Student: The target is an ASCH domain-containing protein from Vibrio cholerae.

Target sequence: DLLLRGEKRASCSLEYWYSQKGELMPQVGHLQVVTNWDGKPICIIEITSVSKCQYNQVSEDFAASEGEGDKSLAWWQEAHRNFFSRECHELGIEFREDMLLVLEHFKVVYH

Starting nanobody, numbered sequentially along its chain: QVQLVESGGGLVQPGRSLRLSCAASGYTISGKRMAWYRQAPGKQRELVASIRNYFGANYADSVKGRFTISRDNGKNTVYLQMNSLKPEDTAVYYCNVLGTDYWGQGTQVTVSS

The predicted pose of the binder on its target:
């Protein structure tokens, strides 16, 4: 829904997934089908950039690009601290504010 | 108890398609990174495709353009659509919750003329 309204233009993940768990890195130019909860296609996005940044160095611009909550850095920080802490717990590691993230930007190319 | 059950494997001729399913029980896959691995006899298990959520699918180079991973969170199920199958795709295909020891039992895919 945020994606369809044009409010969500970016996403992030713990870099740990790619470096330590062997997950495949996103690539610029990659087209991805976005689905709803039930797996029905909604739109197609294209990855426009991939970069790395520590959690505690994420910019206000990036937080706004993710489009969640009130789009503020403070909201982004709290939401993602909670999310990444739960992920880290399941992975058996401690969340640290200097953990590296992979940041992605994308655009909707079909809907 | 966490259980992942793969299905949809079989014997097919080169160039044909198969769709694998992985139904999870005892574990909610929504918000979790899911993956398909495969292992051919005498070879290492290799990651074929992963999916982070509603998007964020990534593929091994050997299957790009031919395989598509998808998910239906409402059915707690992950899929692998395999098109243009080749003999080198022959393997046991496993569903996995990435970062965990939660694995399915595997489903055999054999591509043979």
């Amino acid at each position: 829904d945020l994606l369809l309204r044009g409010e969500k233009r970016a996403s992030c993940s713990l870099e740990y997934w790619y470096s330590q768990k062997g997950e495949l890195m996103p690539q610029v130019g990659h087209l991805q089908v976005v689905t709803n909860w039930d797996g029905k296609p909604i739109c197609i996005i294209e990855i426009t950039s991939v970069s790395k940044c520590q959690y505690n160095q994420v910019s206000e611009d990036f937080a706004a690009s993710e489009g969640e909550g009130d789009k503020s850095l403070a909201w982004w920080q709290e939401a993602h601290r909670n999310f990444f802490s739960r992920e880290c717990h399941e992975l058996g590691i401690e969340f640290r504010e200097d953990m590296l993230l992979v940041l992605e930007h994308f655009k909707v190319v079909y809907h | 108890q966490v259980q992942l059950v793969e299905s949809g494997g079989g014997l097919v001729q080169p160039g044909r398609s198969l769709r694998l399913s992985c139904a999870a029980s005892g574990y909610t896959i929504s918000g979790k990174r899911m993956a398909w691995y495969r292992q051919a006899p005498g070879k290492q298990r290799e990651l074929v495709a992963s999916i982070r959520n509603y998007f964020g699918a990534n593929y091994a180079d050997s299957v790009k353009g031919r395989f598509t991973i998808s998910r239906d969170n409402g059915k707690n199920t992950v899929y692998l659509q395999m098109n243009s199958l080749k003999p080198e795709d022959t393997a046991v295909y496993y569903c996995n919750v990435l970062g965990t020891d939660y694995w399915g039992q595997g489903t055999q895919v054999t591509v043979s003329s």

Tutor: Every structure here is computed, and every change in binding is a prediction based on how a model scores that variant's interface, with nothing measured.

Student: The first variant changes the nanobody's lysine 32 to arginine, asparagine 53 to lysine and asparagine 58 to serine. How does it fare?

Tutor: It is inferior by the score, and the model cannot place it reliably. In the starting design, Lys32 in CDR1 forms a salt bridge with target Glu90, while Asn58 in CDR2 hydrogen-bonds to the backbone of target Leu24. Serine may be too short for that bond. The start remains the baseline.

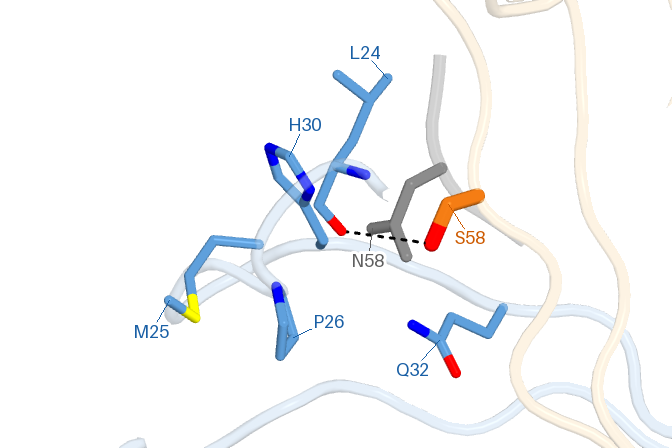
Asparagine 58 to serine near target Leu24, with the old side chain gray, the new one orange and target residues blue. Dashes in these pictures mark polar contacts in a single prediction; a bond that most other predictions lack is treated as absent in the text.

Student: What about lysine 32 to arginine, leucine 98 to glycine and threonine 100 to arginine?

Tutor: That variant is far superior by the score and becomes the baseline. Arg32 keeps the salt bridge to target Glu90 and also lies against target Arg86, despite their like charges. In CDR3, Arg100 presses on Glu90, which threonine only grazed. Gly98 gives up leucine's contact with target Glu23, perhaps leaving room for the binder to settle, since its Arg33 now bonds to target Tyr18 instead of Ser13. No single substitution can take the credit.

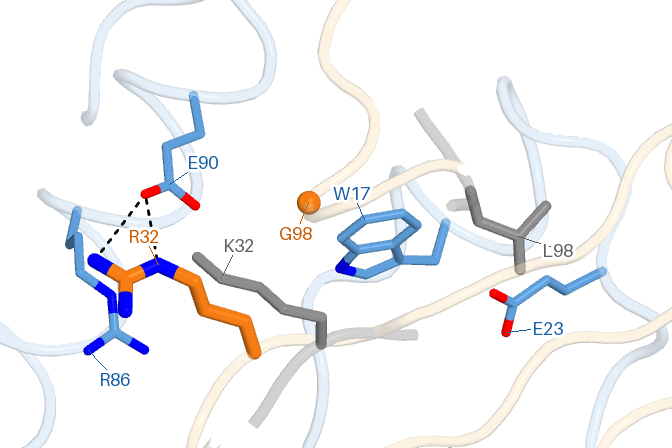
Lysine 32 to arginine and leucine 98 to glycine, with target Trp17, Glu23, Arg86 and Glu90.

Student: And arginine 33 to serine, serine 50 to alanine and phenylalanine 55 to valine?

Tutor: Far inferior by the score, with no dependable placement. In the baseline, Arg33 pairs with target Glu23, Ser50 hydrogen-bonds to that same glutamate, and Phe55 covers target Val34, Ile45 and Phe106. The smaller replacements probably weaken both a polar anchor and a hydrophobic one.

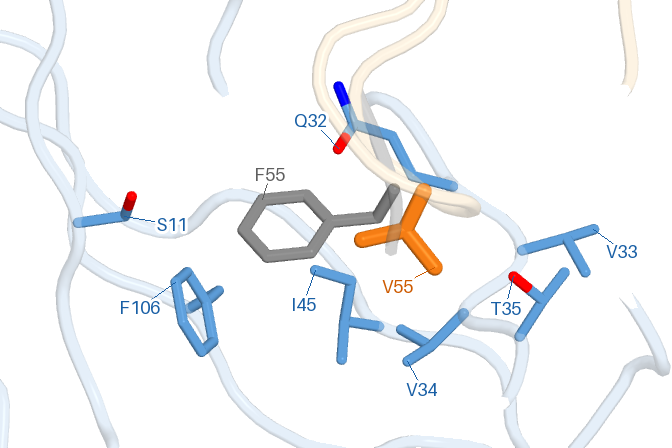
Phenylalanine 55 to valine, laid onto the earlier pose, near target Val34, Ile45 and Phe106.

Student: Suppose we change arginine 32 to lysine, arginine 33 to glutamate and glycine 56 to asparagine.

Tutor: The result is far inferior by the score, and its binding mode is uncertain. Lysine preserves the charge facing target Glu90, but Glu33 would bring a negative charge toward target Glu23, plausibly turning attraction into repulsion. Whether Asn56 keeps glycine's backbone bond to target Gln32 is unknown.

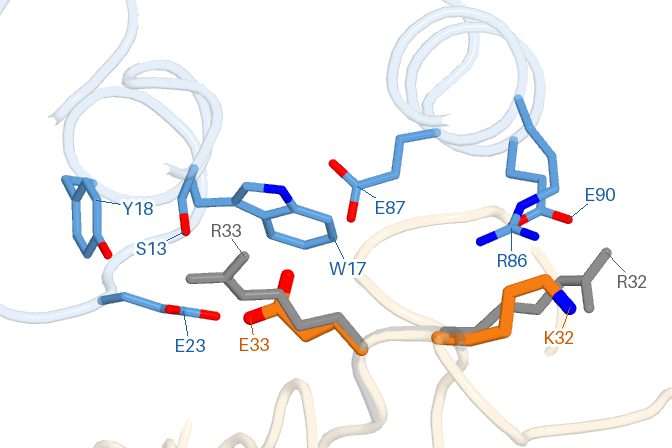
Arginine 32 to lysine and arginine 33 to glutamate, laid onto the earlier pose, near target Glu23 and Glu90.

Student: How about glycine 31 to aspartate, phenylalanine 55 to tyrosine and glycine 98 to leucine?

Tutor: By the score, this is far inferior. Asp31 makes a salt bridge with target Arg86, and Tyr55 bonds to target Glu104 but leaves Phe106. Leu98 returns to target Glu23, while the binder's framework Leu47 loses Gly22 and Glu23 on the target. The new polar contacts may not repay the lost packing.

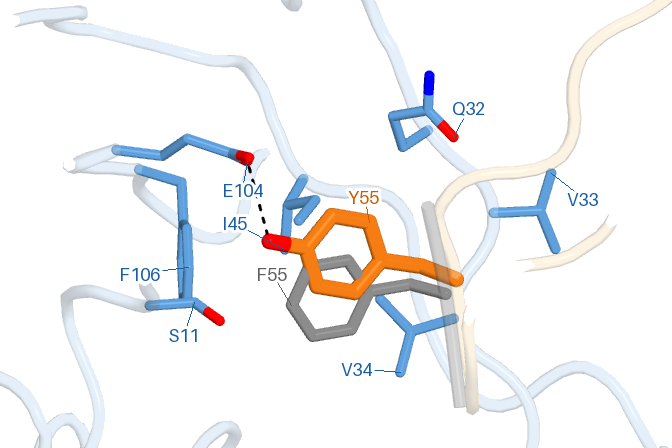
Phenylalanine 55 to tyrosine, with target Val34, Ile45, Glu104 and Phe106.

Student: What follows from glycine 31 to arginine, arginine 33 to tyrosine and tyrosine 59 to phenylalanine?

Tutor: A variant far inferior by the score, which docks differently. Tyr33 touches target Glu23 but cannot form arginine's salt bridge. Arg31 rests on target Phe83, and the backbone bond from position 31 to target Arg86 is gone. Phe59 loses tyrosine's faint contact with target Leu24.

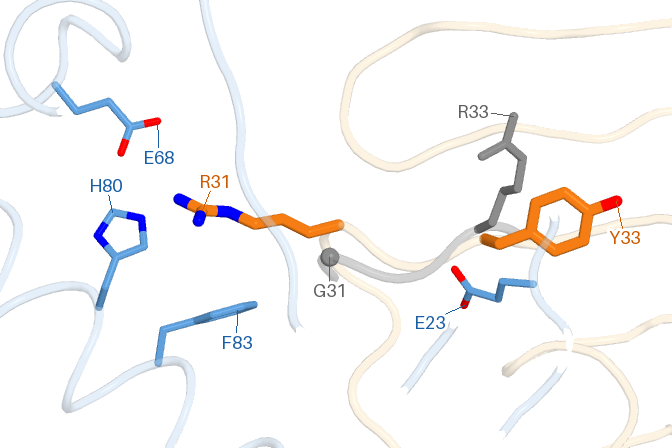
Arginine 33 to tyrosine and glycine 31 to arginine, with the old binder laid onto the new pose, near target Glu23 and Phe83.

Student: Take arginine 33 to tyrosine with phenylalanine 55 to methionine and arginine 100 to glutamine.

Tutor: This too is far inferior by the score, and no trustworthy complex emerges. It removes positive charges beside target Glu23 and Glu90, and flexible methionine may cover the target's hydrophobic patch less well than a flat ring.

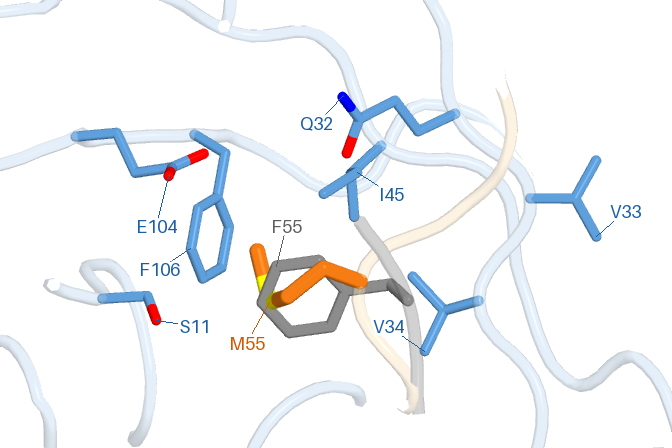
Phenylalanine 55 to methionine near target Val34, Ile45 and Phe106.

Student: What of glycine 31 to alanine, tyrosine 54 to histidine and asparagine 58 to glycine?

Tutor: The score rates it inferior. Ala31 keeps the backbone bond to target Arg86. His54 keeps one to target Thr35 but loses tyrosine's packing against Asn36 and Trp37. Gly58 has no side chain to bond with target Leu24, and the binder's Ser50 lets go of target Glu23, so a looser hold on that loop may contribute.

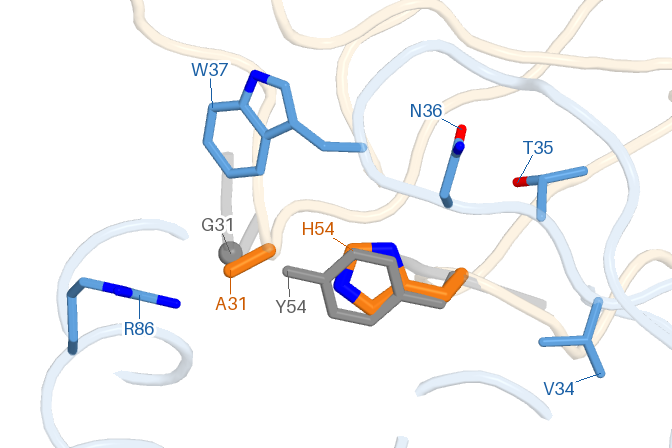
Tyrosine 54 to histidine and glycine 31 to alanine, with target Thr35, Trp37 and Arg86.

Student: And arginine 32 to aspartate, tyrosine 54 to glycine and glycine 98 to arginine?

Tutor: Far inferior by the score, with the docking unresolved. Asp32 would face target Glu90 with the same charge, Gly54 has no ring to lay against target Trp37, and Arg98 may crowd the space near target Trp17.

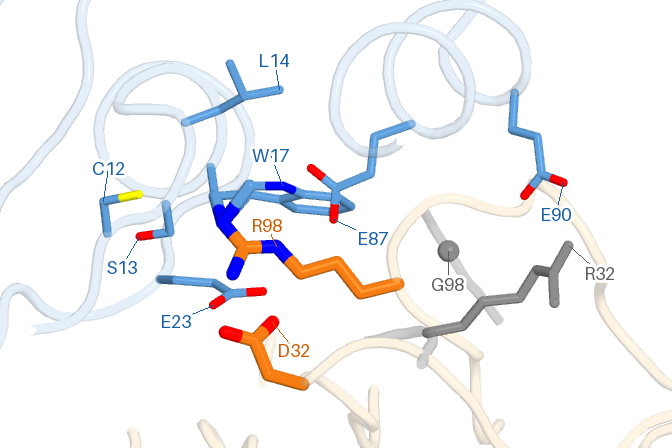
Glycine 98 to arginine and arginine 32 to aspartate, near target Trp17, Glu23 and Glu90.

Student: How does serine 50 to histidine do, alongside tyrosine 54 to isoleucine and glycine 98 to valine?

Tutor: It comes out far inferior by the score, and the model finds no convincing fit. Histidine may be too bulky where serine bonds to target Glu23. Branched side chains at 54 and 98 could also strain their loops, but that is conjecture.

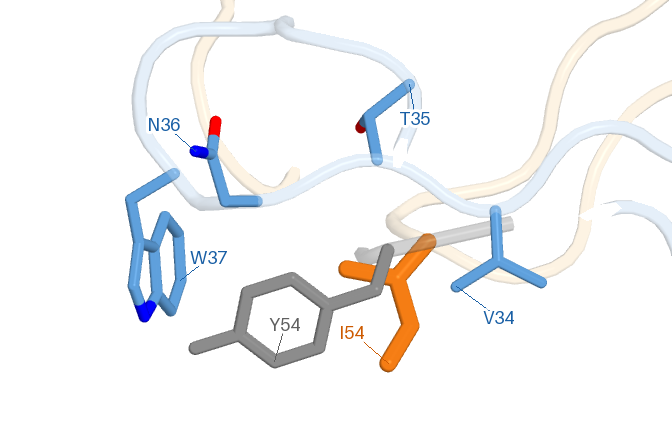
Tyrosine 54 to isoleucine near target Thr35, Asn36 and Trp37.

Student: Consider arginine 33 to phenylalanine, arginine 52 to asparagine and asparagine 58 to arginine.

Tutor: That combination is far inferior by the score and cannot be positioned with confidence. It removes the charges behind two salt bridges, Arg33 to target Glu23 and Arg52 to target Glu104. The new arginine at 58, where asparagine bonded to target Leu24, apparently cannot compensate.

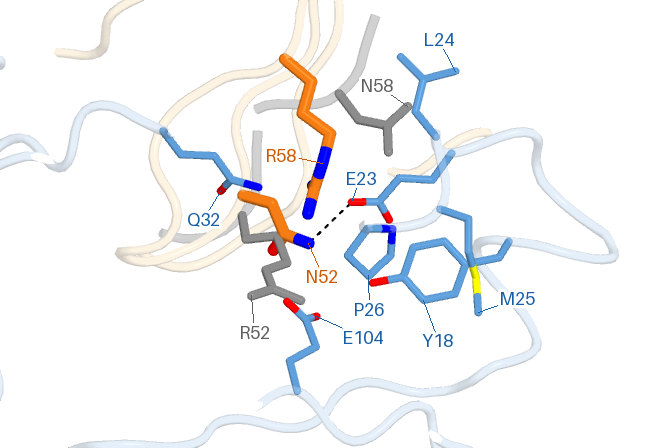
Asparagine 58 to arginine and arginine 52 to asparagine, near target Glu23, Leu24 and Glu104.

Student: What about tyrosine 27 to valine, glycine 31 to aspartate and tyrosine 54 to histidine?

Tutor: This variant is superior by the score, and all three substitutions enter the baseline. Asp31 adds a salt bridge to target Arg86 while keeping the backbone bond. Elsewhere, the binder's Ser30 meets target Trp37 and its Arg33 regains target Ser13. Yet Val27 loses tyrosine's bond to target Glu90, and His54 only brushes target Thr35. The new charge pair is a plausible cause, though Asp31 and His54 have each appeared in an inferior variant, so context matters.

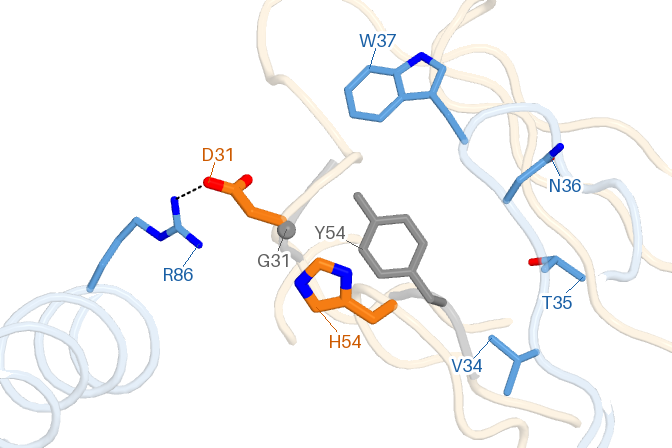
Tyrosine 54 to histidine and glycine 31 to aspartate, with target Thr35, Trp37 and Arg86.

Student: And arginine 52 to lysine, glycine 56 to glutamine and asparagine 58 to serine?

Tutor: Inferior by the score. Lys52 keeps the salt bridge to target Glu104, and Gln56 bonds to target Ser11, Gln32 and Glu104. However, Gln56 also leans on target Ile45, while the binder's Phe55 loses both Ile45 and Phe106, and Ser58 no longer bonds to target Leu24. Glutamine may gain its hydrogen bonds by displacing a more useful ring.

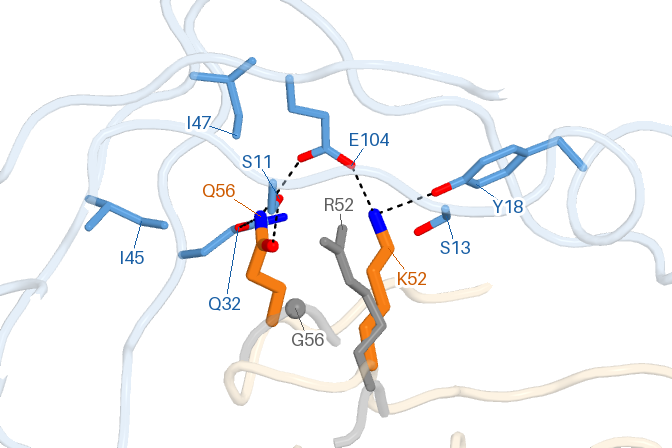
Arginine 52 to lysine and glycine 56 to glutamine, with target Ser11, Gln32, Ile45 and Glu104.

Student: Suppose we change serine 30 to glutamate, tyrosine 59 to valine and glycine 99 to serine.

Tutor: By the score it is far inferior. Glu30 still touches target Trp37, and Val59 stays marginal. Ser99 adds bonds to target Glu90 and Leu91, but the binder's Arg32 loses its packing against Glu90, and its Leu47 leaves target Gly22 and Glu23. A slight shift of the binder could be responsible, though the contacts leave the size of the drop unexplained.

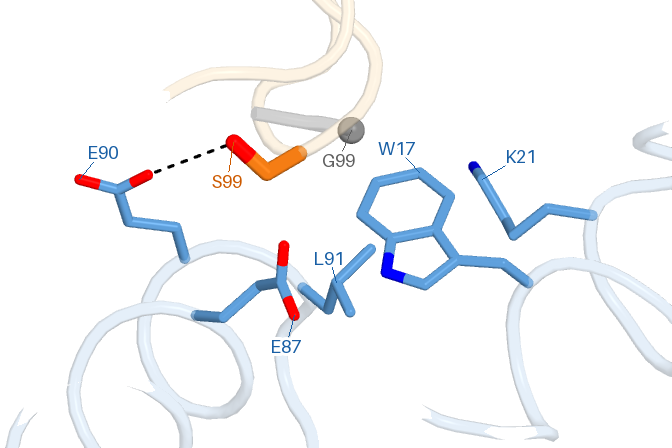
Glycine 99 to serine, with target Trp17, Glu90 and Leu91.

Student: What happens with serine 30 to arginine, arginine 52 to histidine and asparagine 53 to phenylalanine?

Tutor: The variant is far inferior by the score. Arg30 stays on target Trp37, and Phe53 finds target Phe83, where asparagine had no stable partner. But the shorter, mostly neutral His52 loses the salt bridge to target Glu104, and the binder's Arg33 loses its bonds to target Ser13 and Tyr18. Those losses probably outweigh the aromatic contact.

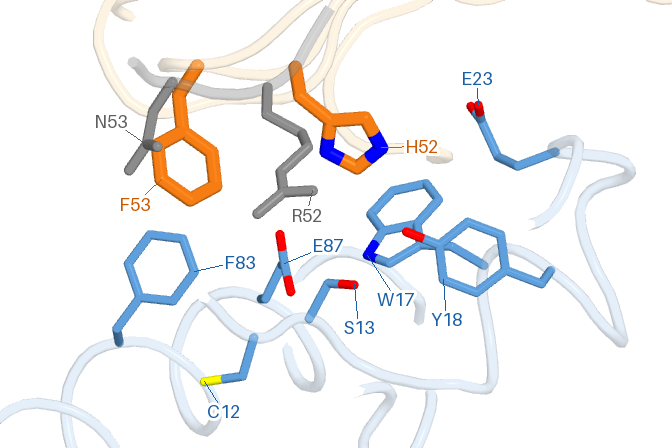
Arginine 52 to histidine and asparagine 53 to phenylalanine, with target Ser13, Tyr18, Glu23 and Phe83.

Student: How about restoring three starting residues: arginine 32 to lysine, histidine 54 to tyrosine and arginine 100 to threonine?

Tutor: That is far inferior by the score. Lys32 still pairs with target Glu90 but leaves Arg86, and Thr100 cannot supply the baseline's second salt bridge to Glu90. Tyr54 does not recover its former packing, and the binder's Asp31 loses its backbone bond to target Arg86. This suggests the arginines help hold that helix.

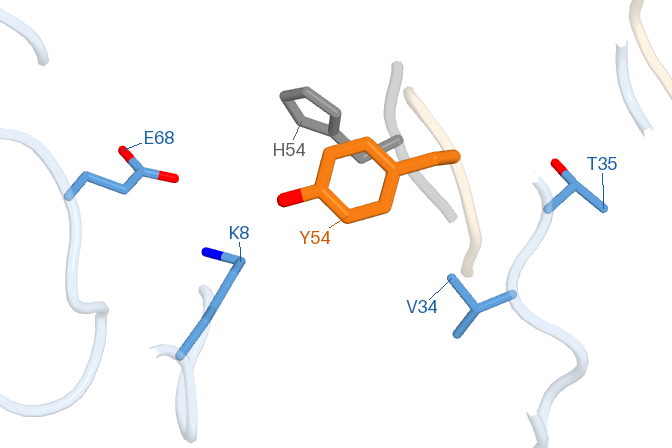
Histidine 54 to tyrosine near target Val34 and Thr35.

Student: And phenylalanine 55 to tyrosine, glycine 98 to leucine and arginine 100 to threonine?

Tutor: Far inferior by the score. Tyr55 again trades target Phe106 for a bond to Glu104, Leu98 sits against target Trp17, and Thr100 gives up the salt bridge to target Glu90. Tyr55 and Leu98 have only been introduced together, so their effects cannot be separated.

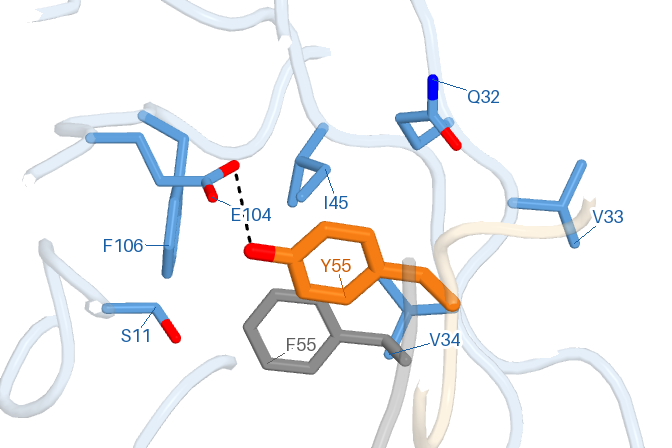
Phenylalanine 55 to tyrosine, with target Gln32, Ile45, Glu104 and Phe106.

Student: What of arginine 32 to proline, asparagine 53 to histidine and alanine 57 to isoleucine?

Tutor: It is far inferior by the score, with no reliable orientation. Proline removes the charge facing target Glu90 and may distort CDR1. Asn53 and Ala57 had little contact to lose, although bulkier replacements could interfere.

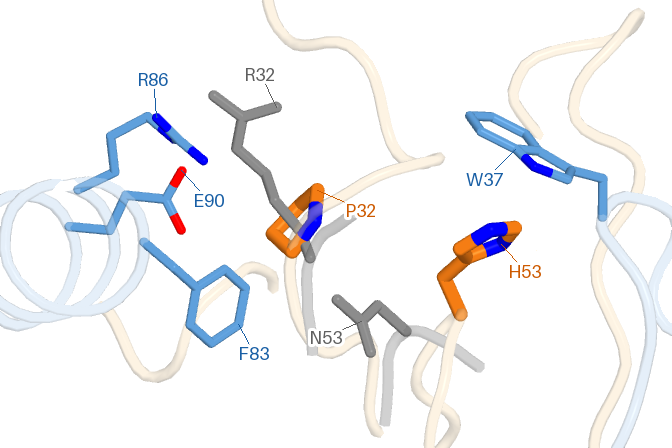
Arginine 32 to proline and asparagine 53 to histidine, near target Trp37, Phe83, Arg86 and Glu90.

Student: Which design is best overall?

Tutor: The one carrying Val27, Asp31, Arg32, His54, Gly98 and Arg100. It is far superior to the start by the score, and its interface is predicted with confidence.

Final sequence: QVQLVESGGGLVQPGRSLRLSCAASGVTISDRRMAWYRQAPGKQRELVASIRNHFGANYADSVKGRFTISRDNGKNTVYLQMNSLKPEDTAVYYCNVGGRDYWGQGTQVTVSS

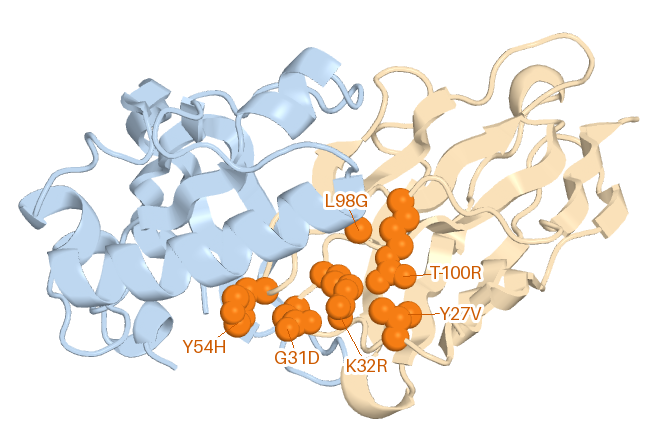
The final complex, with the target pale blue, the binder pale orange and side chains that differ from the start as orange spheres.

Student: So what does this target want from a binder?

Tutor: The predictions favor positive side chains facing three target glutamates: Arg33 at Glu23, Arg52 at Glu104, and Arg32 with Arg100 at Glu90. Beside them, the binder's Asp31 complements target Arg86.

They also favor phenylalanine at 55 over the target's Val34, Ile45 and Phe106, and compact polar residues, Ser50 and Asn58, against its Glu23 and Leu24 loop. Framework Leu47 supports that loop, while Ser30 and Asn73 of the binder meet target Trp37. Glycine seems to suit binder positions 56, 98 and 99.

The predictions argue against removing or reversing those positive charges, enlarging those glycines, or gaining hydrogen bonds at the expense of existing packing. Because the substitutions always come in threes, each preference remains an inference.